# A nanobody against the strands of a cupin barrel

An exposed β-strand poses a double problem of recognition. Its backbone offers hydrogen bonds only to a partner held at the proper distance and angle, while its side chains can place charged and oily groups next to one another. Here a nanobody meets such a surface on a Cupin 2 conserved barrel domain-containing protein from Chloroflexota. All structures and binding effects described here come from computation, and none has been measured.

Target sequence: MYDKASSELMIDNNDVRIMIWSFEANQSTGLHKHEYDYVVVPCKTGQLNIITENENMTSDLIIHQPYHRKKGVEHEVVNNGDSFMQFIEIEIKS

Starting nanobody: QVQLVESGGALVQPGGSLRLSCAASGFTFSLASMRWYRQAPGKEREWVAGIGFFGSDIKYEDSVKGRFTISRDDARNTVYLQMNSLKPEDTAVYYCAKPVMRGFDYEYDYWGQGTQVTVSS

Residues are numbered sequentially along each chain, not by an antibody scheme. The nanobody's first two binding loops, CDR1 and CDR2, lie along target residues E8 to N13. CDR3 shares this strand and reaches on toward target W21, H32, H34 and E89. Each mutant is compared with the parent sequence, the best design up to that point, and its substitutions are kept only if it scores above that parent.

## Along the strand from S7 to D12

The CDR3 substitution K98Y is predicted to destabilize the complex. Binder K98 forms a salt bridge with target E8, which a neutral tyrosine cannot reproduce. The mutant cannot be placed reliably on the target, so the lost charge pair is a likely explanation rather than a demonstrated one.

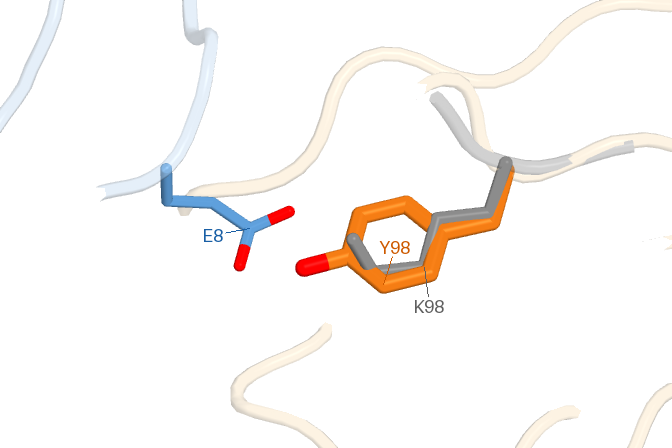
K98Y is overlaid on the parent pose near target E8, with the old side chain gray, the new one orange and the target's residues blue. The close-ups each come from a single predicted structure, whose polar contacts are dashed; the description keeps to bonds found in a majority of the models.

S33D/G103S, which alters CDR1 and CDR3, scores below the parent sequence. Binder S33 normally hydrogen-bonds to the backbone of target L9, and the backbone of binder G103 bonds to target S7. The new contacts are uncertain. A carboxylate beside a nonpolar patch may be costly, as may a side chain in place of glycine, but the two effects cannot be separated.

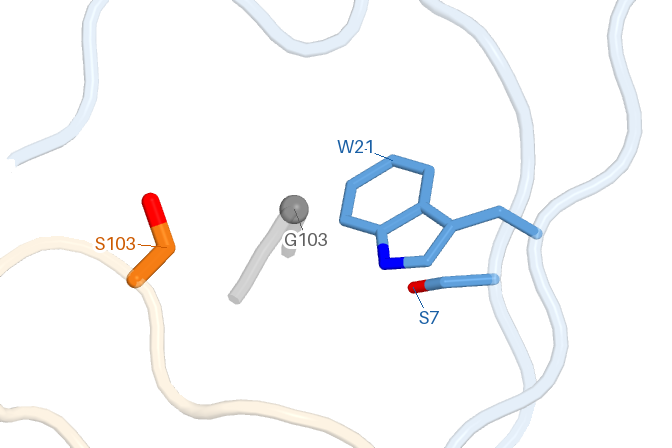
G103S is overlaid on the parent pose beside target S7 and W21.

With M101L in CDR3, the modelled interface deteriorates. The binder's methionine rests against target L9 and M19, whereas the leucine mutant has no dependable binding geometry. Both side chains are hydrophobic, which suggests that the reach and flexibility of unbranched methionine matter here.

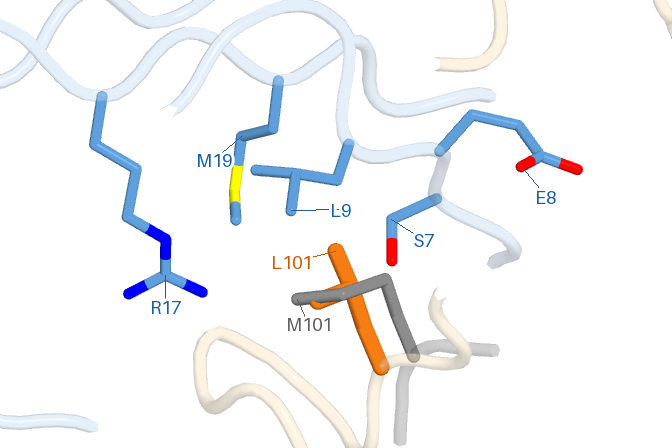
M101L is shown among target S7, E8, L9, R17 and M19.

S33I in CDR1 is predicted to stabilize the complex. Isoleucine retains the backbone-to-backbone hydrogen bond with target L9 and trades serine's additional bond for packing against target L9, M10 and I11. Binder F104 also gains contact with target M19. Covering this oily stretch appears to be worth more than the hydroxyl's bond, and S33I enters the parent sequence.

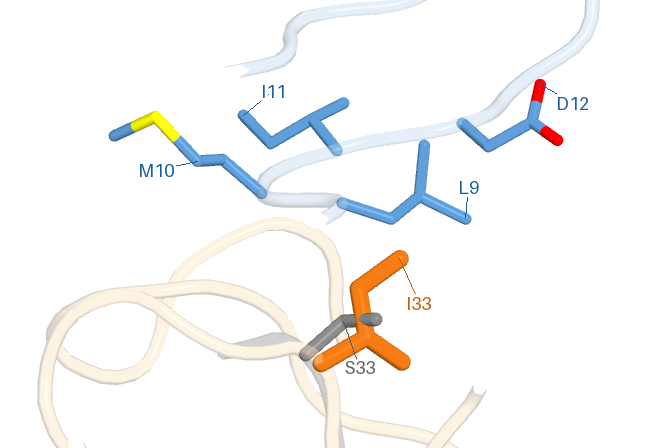
S33I is shown against target L9, M10, I11 and D12.

## The pocket at H32 and E89

The modelled interface improves with F104Y in CDR3. The phenylalanine ring lies among target M19, W21, H32, H34 and E89, while its backbone bonds to target R17. Tyrosine preserves all of this, touches target T29 and adds hydrogen bonds to H32 and E89. Its hydroxyl probably satisfies polar groups that a bare ring can only cover. F104Y is carried forward.

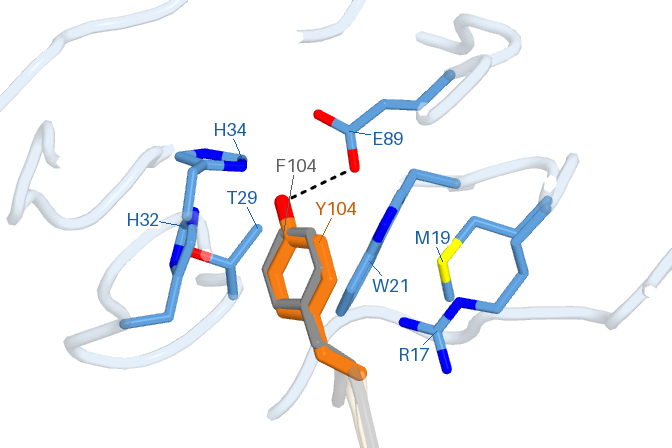
F104Y is shown with target R17, M19, W21, T29, H32, H34 and E89.

## The surface from M10 to N13

G52V/R102E, in CDR2 and CDR3, scores below the parent sequence. Locally, both substitutions look attractive. Valine packs against target I11 where glycine only grazed M10, and glutamate turns a like-charge encounter with target K4 into a salt bridge. However, binder F53 loses its backbone bond to target M10, and binder D57 loses its hold on target I11 and N13. The disturbance of CDR2 seems to outweigh the gains.

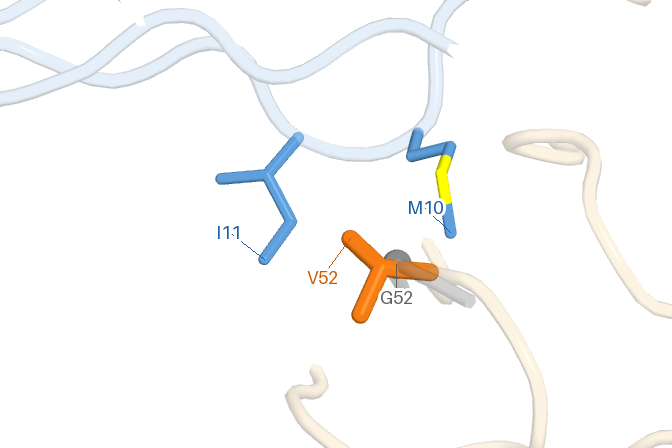
G52V is shown beside target M10 and I11.

A32F/D57F, in CDR1 and CDR2, is predicted to destabilize the complex severely. In the parent, binder A32 sits against target E8, while binder D57 touches target I11 and hydrogen-bonds to N13. No trustworthy arrangement emerges for the mutant. Either ring could crowd the strand, and phenylalanine also lacks aspartate's hydrogen-bonding side chain.

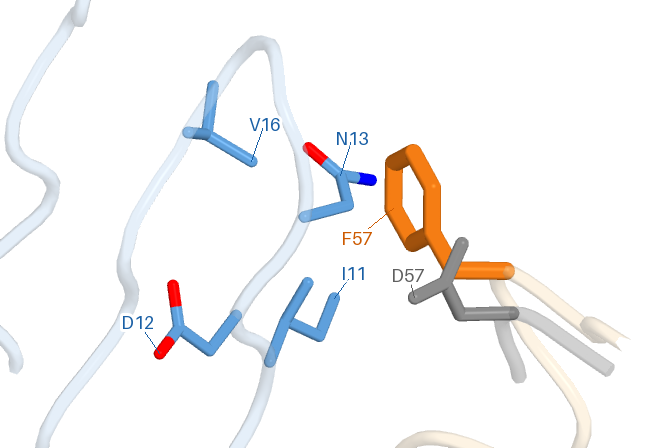
D57F is shown with target I11, D12, N13 and V16.

The mutant S56I/Y106E scores far below the parent sequence. Binder S56, in CDR2, only brushes target I11, and binder Y106, in CDR3, has no consistent contact with the target. The mutant's placement is unresolved, and the contacts do not explain so large a loss.

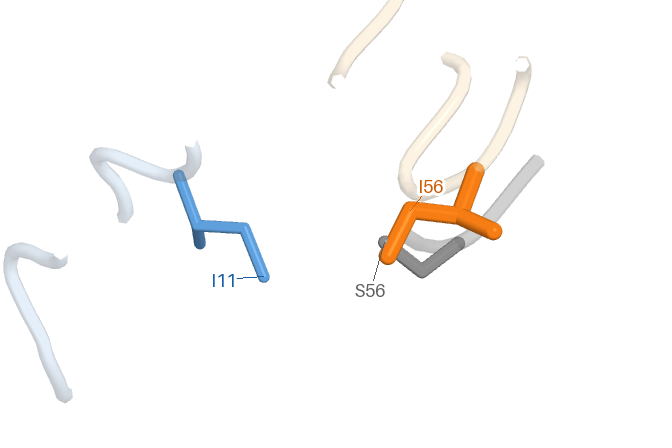
S56I is shown next to target I11.

I33V/F53A, in CDR1 and CDR2, scores above the parent sequence. Both smaller residues keep their backbone bonds, binder V33 with target L9 and binder A53 with target M10. Valine still packs against L9 and M10, and alanine against M10, but both positions give up target I11, and binder Y104 loses contact with target M19. Less bulk may let the backbones pair with less strain, although the contacts do not establish this and neither substitution can be credited alone. Both join the parent sequence.

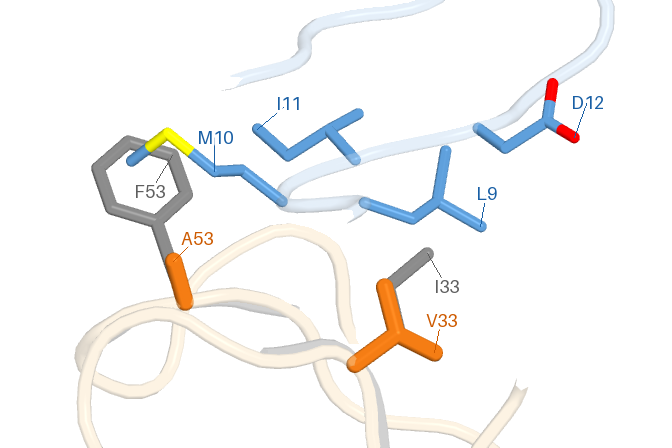
I33V and F53A are shown along target L9, M10, I11 and D12.

## Around S7, E8 and R17

With G103T in CDR3, the modelled interface deteriorates sharply. The glycine's backbone bond to target S7 disappears, threonine makes only glancing contact with target H32, and the nanobody shifts. CDR1 gains contacts with target E8 and I11, but binder A32 leaves E8, binder M101 leaves target L9, and binder Y104 loses its backbone bond to target R17. A β-branched residue probably cannot follow the path that glycine allows the loop.

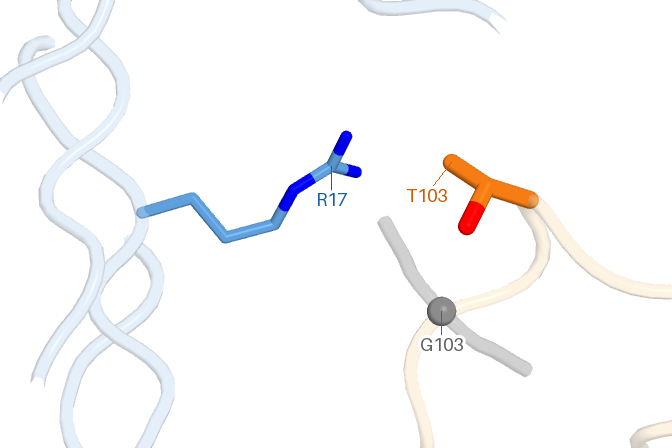
G103T is shown near target R17, with the parent binder overlaid on the mutant's pose.

A53L/K98N, in CDR2 and CDR3, is predicted to destabilize the complex greatly. It adds bulk where binder A53 pairs with target M10 and removes the charge that binder K98 presents to target E8. The resulting geometry is uncertain. Since position 53 has already accommodated phenylalanine, and K98Y is unfavorable by itself, suspicion falls on the missing lysine, though this pair cannot prove it.

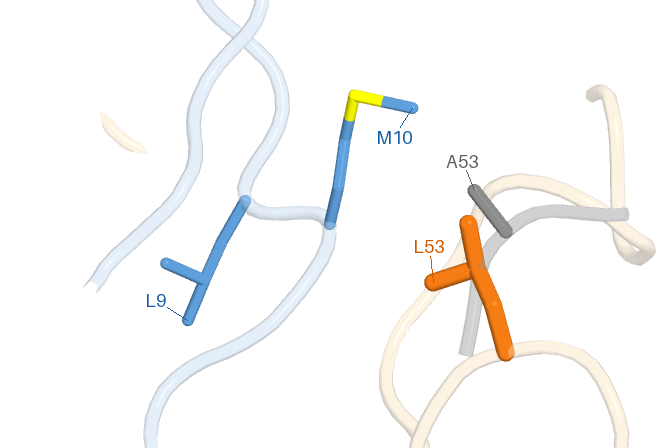
A53L is shown beside target L9 and M10.

A32N/M101N, in CDR1 and CDR3, scores far below the parent sequence. Binder N32 keeps alanine's contact with target E8 and adds a hydrogen bond to it, but the salt bridge from binder K98 is lost. Binder N101 touches target R17 and M19 instead of L9 and M19, and the bond from binder G103 to target S7 also goes. The new hydrogen bond appears to be poor compensation for these losses.

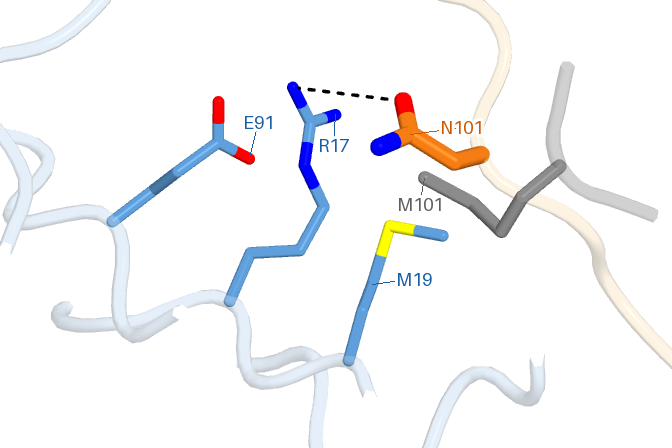
M101N is shown with target R17, M19 and E91, with the parent binder overlaid on the mutant's pose.

The CDR3 substitution G103N is predicted to destabilize the complex. Asparagine forfeits the backbone bond to target S7 and merely skims target T29, L31 and H32, while the binder's own L31 gains contact with target E8. Together with the threonine result, this suggests that the loop relies on glycine's small size or backbone freedom.

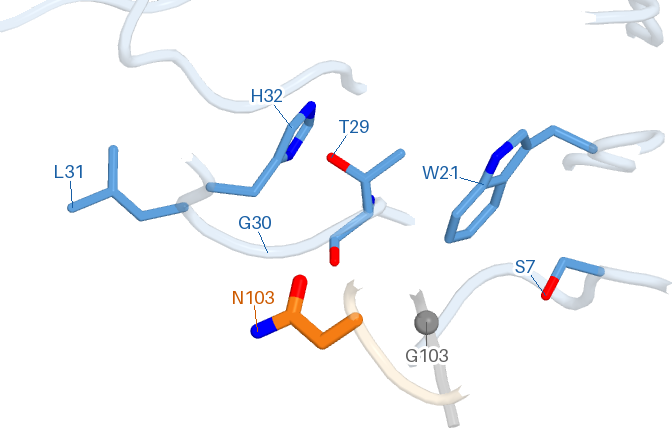
G103N is shown among target S7, W21, T29, G30, L31 and H32.

## The flanks at I20, M10 and N13

The modelled interface deteriorates markedly with L31R/A53D, in CDR1 and CDR2. In the parent, binder L31 lies against target I20, and binder A53 against target M10. The mutant yields no convincing pose. Each substitution brings a charge to a nonpolar contact, where the cost of shedding water would plausibly go unpaid.

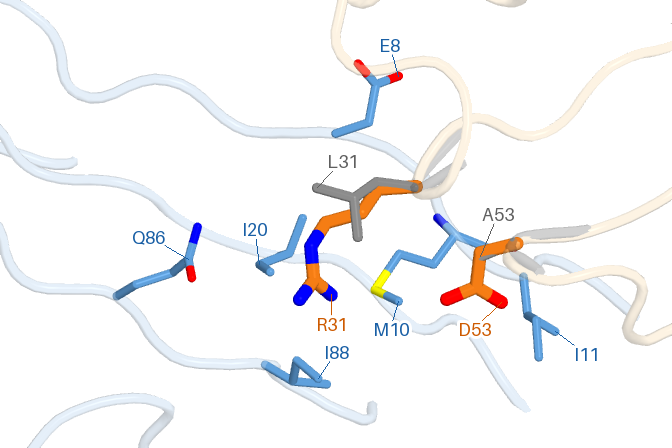
L31R and A53D are overlaid on the parent pose near target E8, M10, I11, I20, Q86 and I88.

F54Y in CDR2 scores about level with the parent sequence. Either ring makes only marginal contact with target M10, and the hydroxyl gains no partner on the target, in contrast to the same exchange at binder position 104. The parent keeps F54.

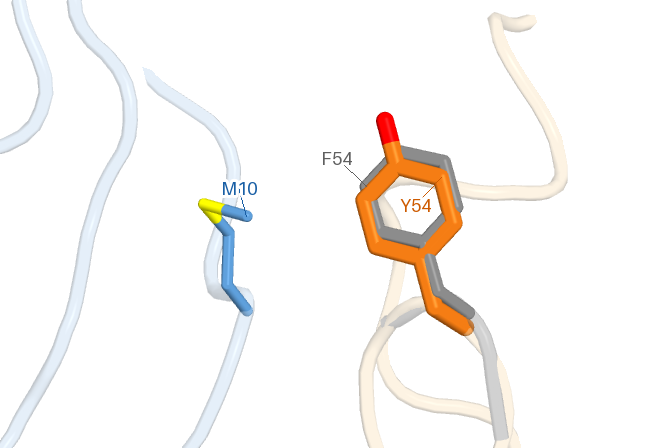
F54Y is shown beside target M10.

D57S, also in CDR2, scores below the parent sequence. Serine still touches target I11 and hydrogen-bonds to target N13, but it no longer packs against N13. Aspartate's extra reach or its charge may account for the difference, and D57 stays.

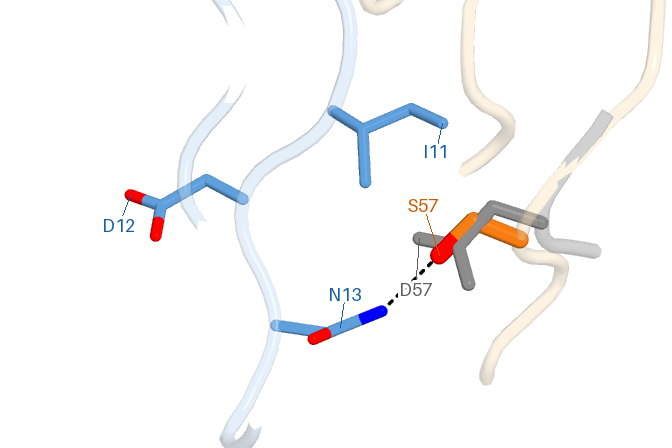
D57S is shown with target I11, D12 and N13.

## The interface as a whole

The highest-ranked design in the series carries S33V/F53A/F104Y relative to the start. It scores far above the starting nanobody, and its interface is predicted with moderate confidence.

Final nanobody: QVQLVESGGALVQPGGSLRLSCAASGFTFSLAVMRWYRQAPGKEREWVAGIGAFGSDIKYEDSVKGRFTISRDDARNTVYLQMNSLKPEDTAVYYCAKPVMRGYDYEYDYWGQGTQVTVSS

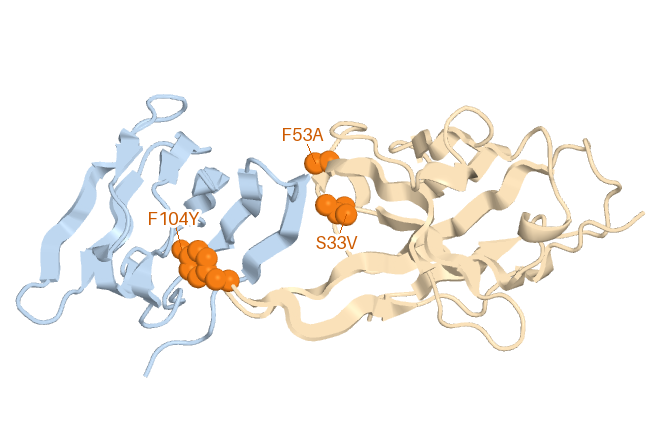
The whole final complex is shown with the target pale blue, the binder pale orange and the side chains that differ from the start as orange spheres.

The predictions favor a binder that pairs its backbone with target L9 and M10 through positions 33 and 53. A branched hydrophobic residue suits position 33, and valine there with alanine at 53 is the best combination tried. Binder L31 covers target I20, binder P99 covers target L9, and a flexible methionine at 101 spans target L9 and M19.

The favored polar contacts each have a definite partner. Binder K98 meets target E8, with the small A32 alongside, and binder D57 meets target N13. Glycine at 103 keeps the loop's backbone bonded to target S7, while tyrosine at 104 fills the pocket and hydrogen-bonds to target H32 and E89.

The predictions disfavor a side chain at binder position 103 and the replacements tried for K98, M101 and D57. Less directly, the double mutants warn against charges facing the nonpolar patch and large rings at positions 32 and 57. They also argue against adding a salt bridge or hydrogen bond at the expense of the backbone bonds that hold the loops along the strand.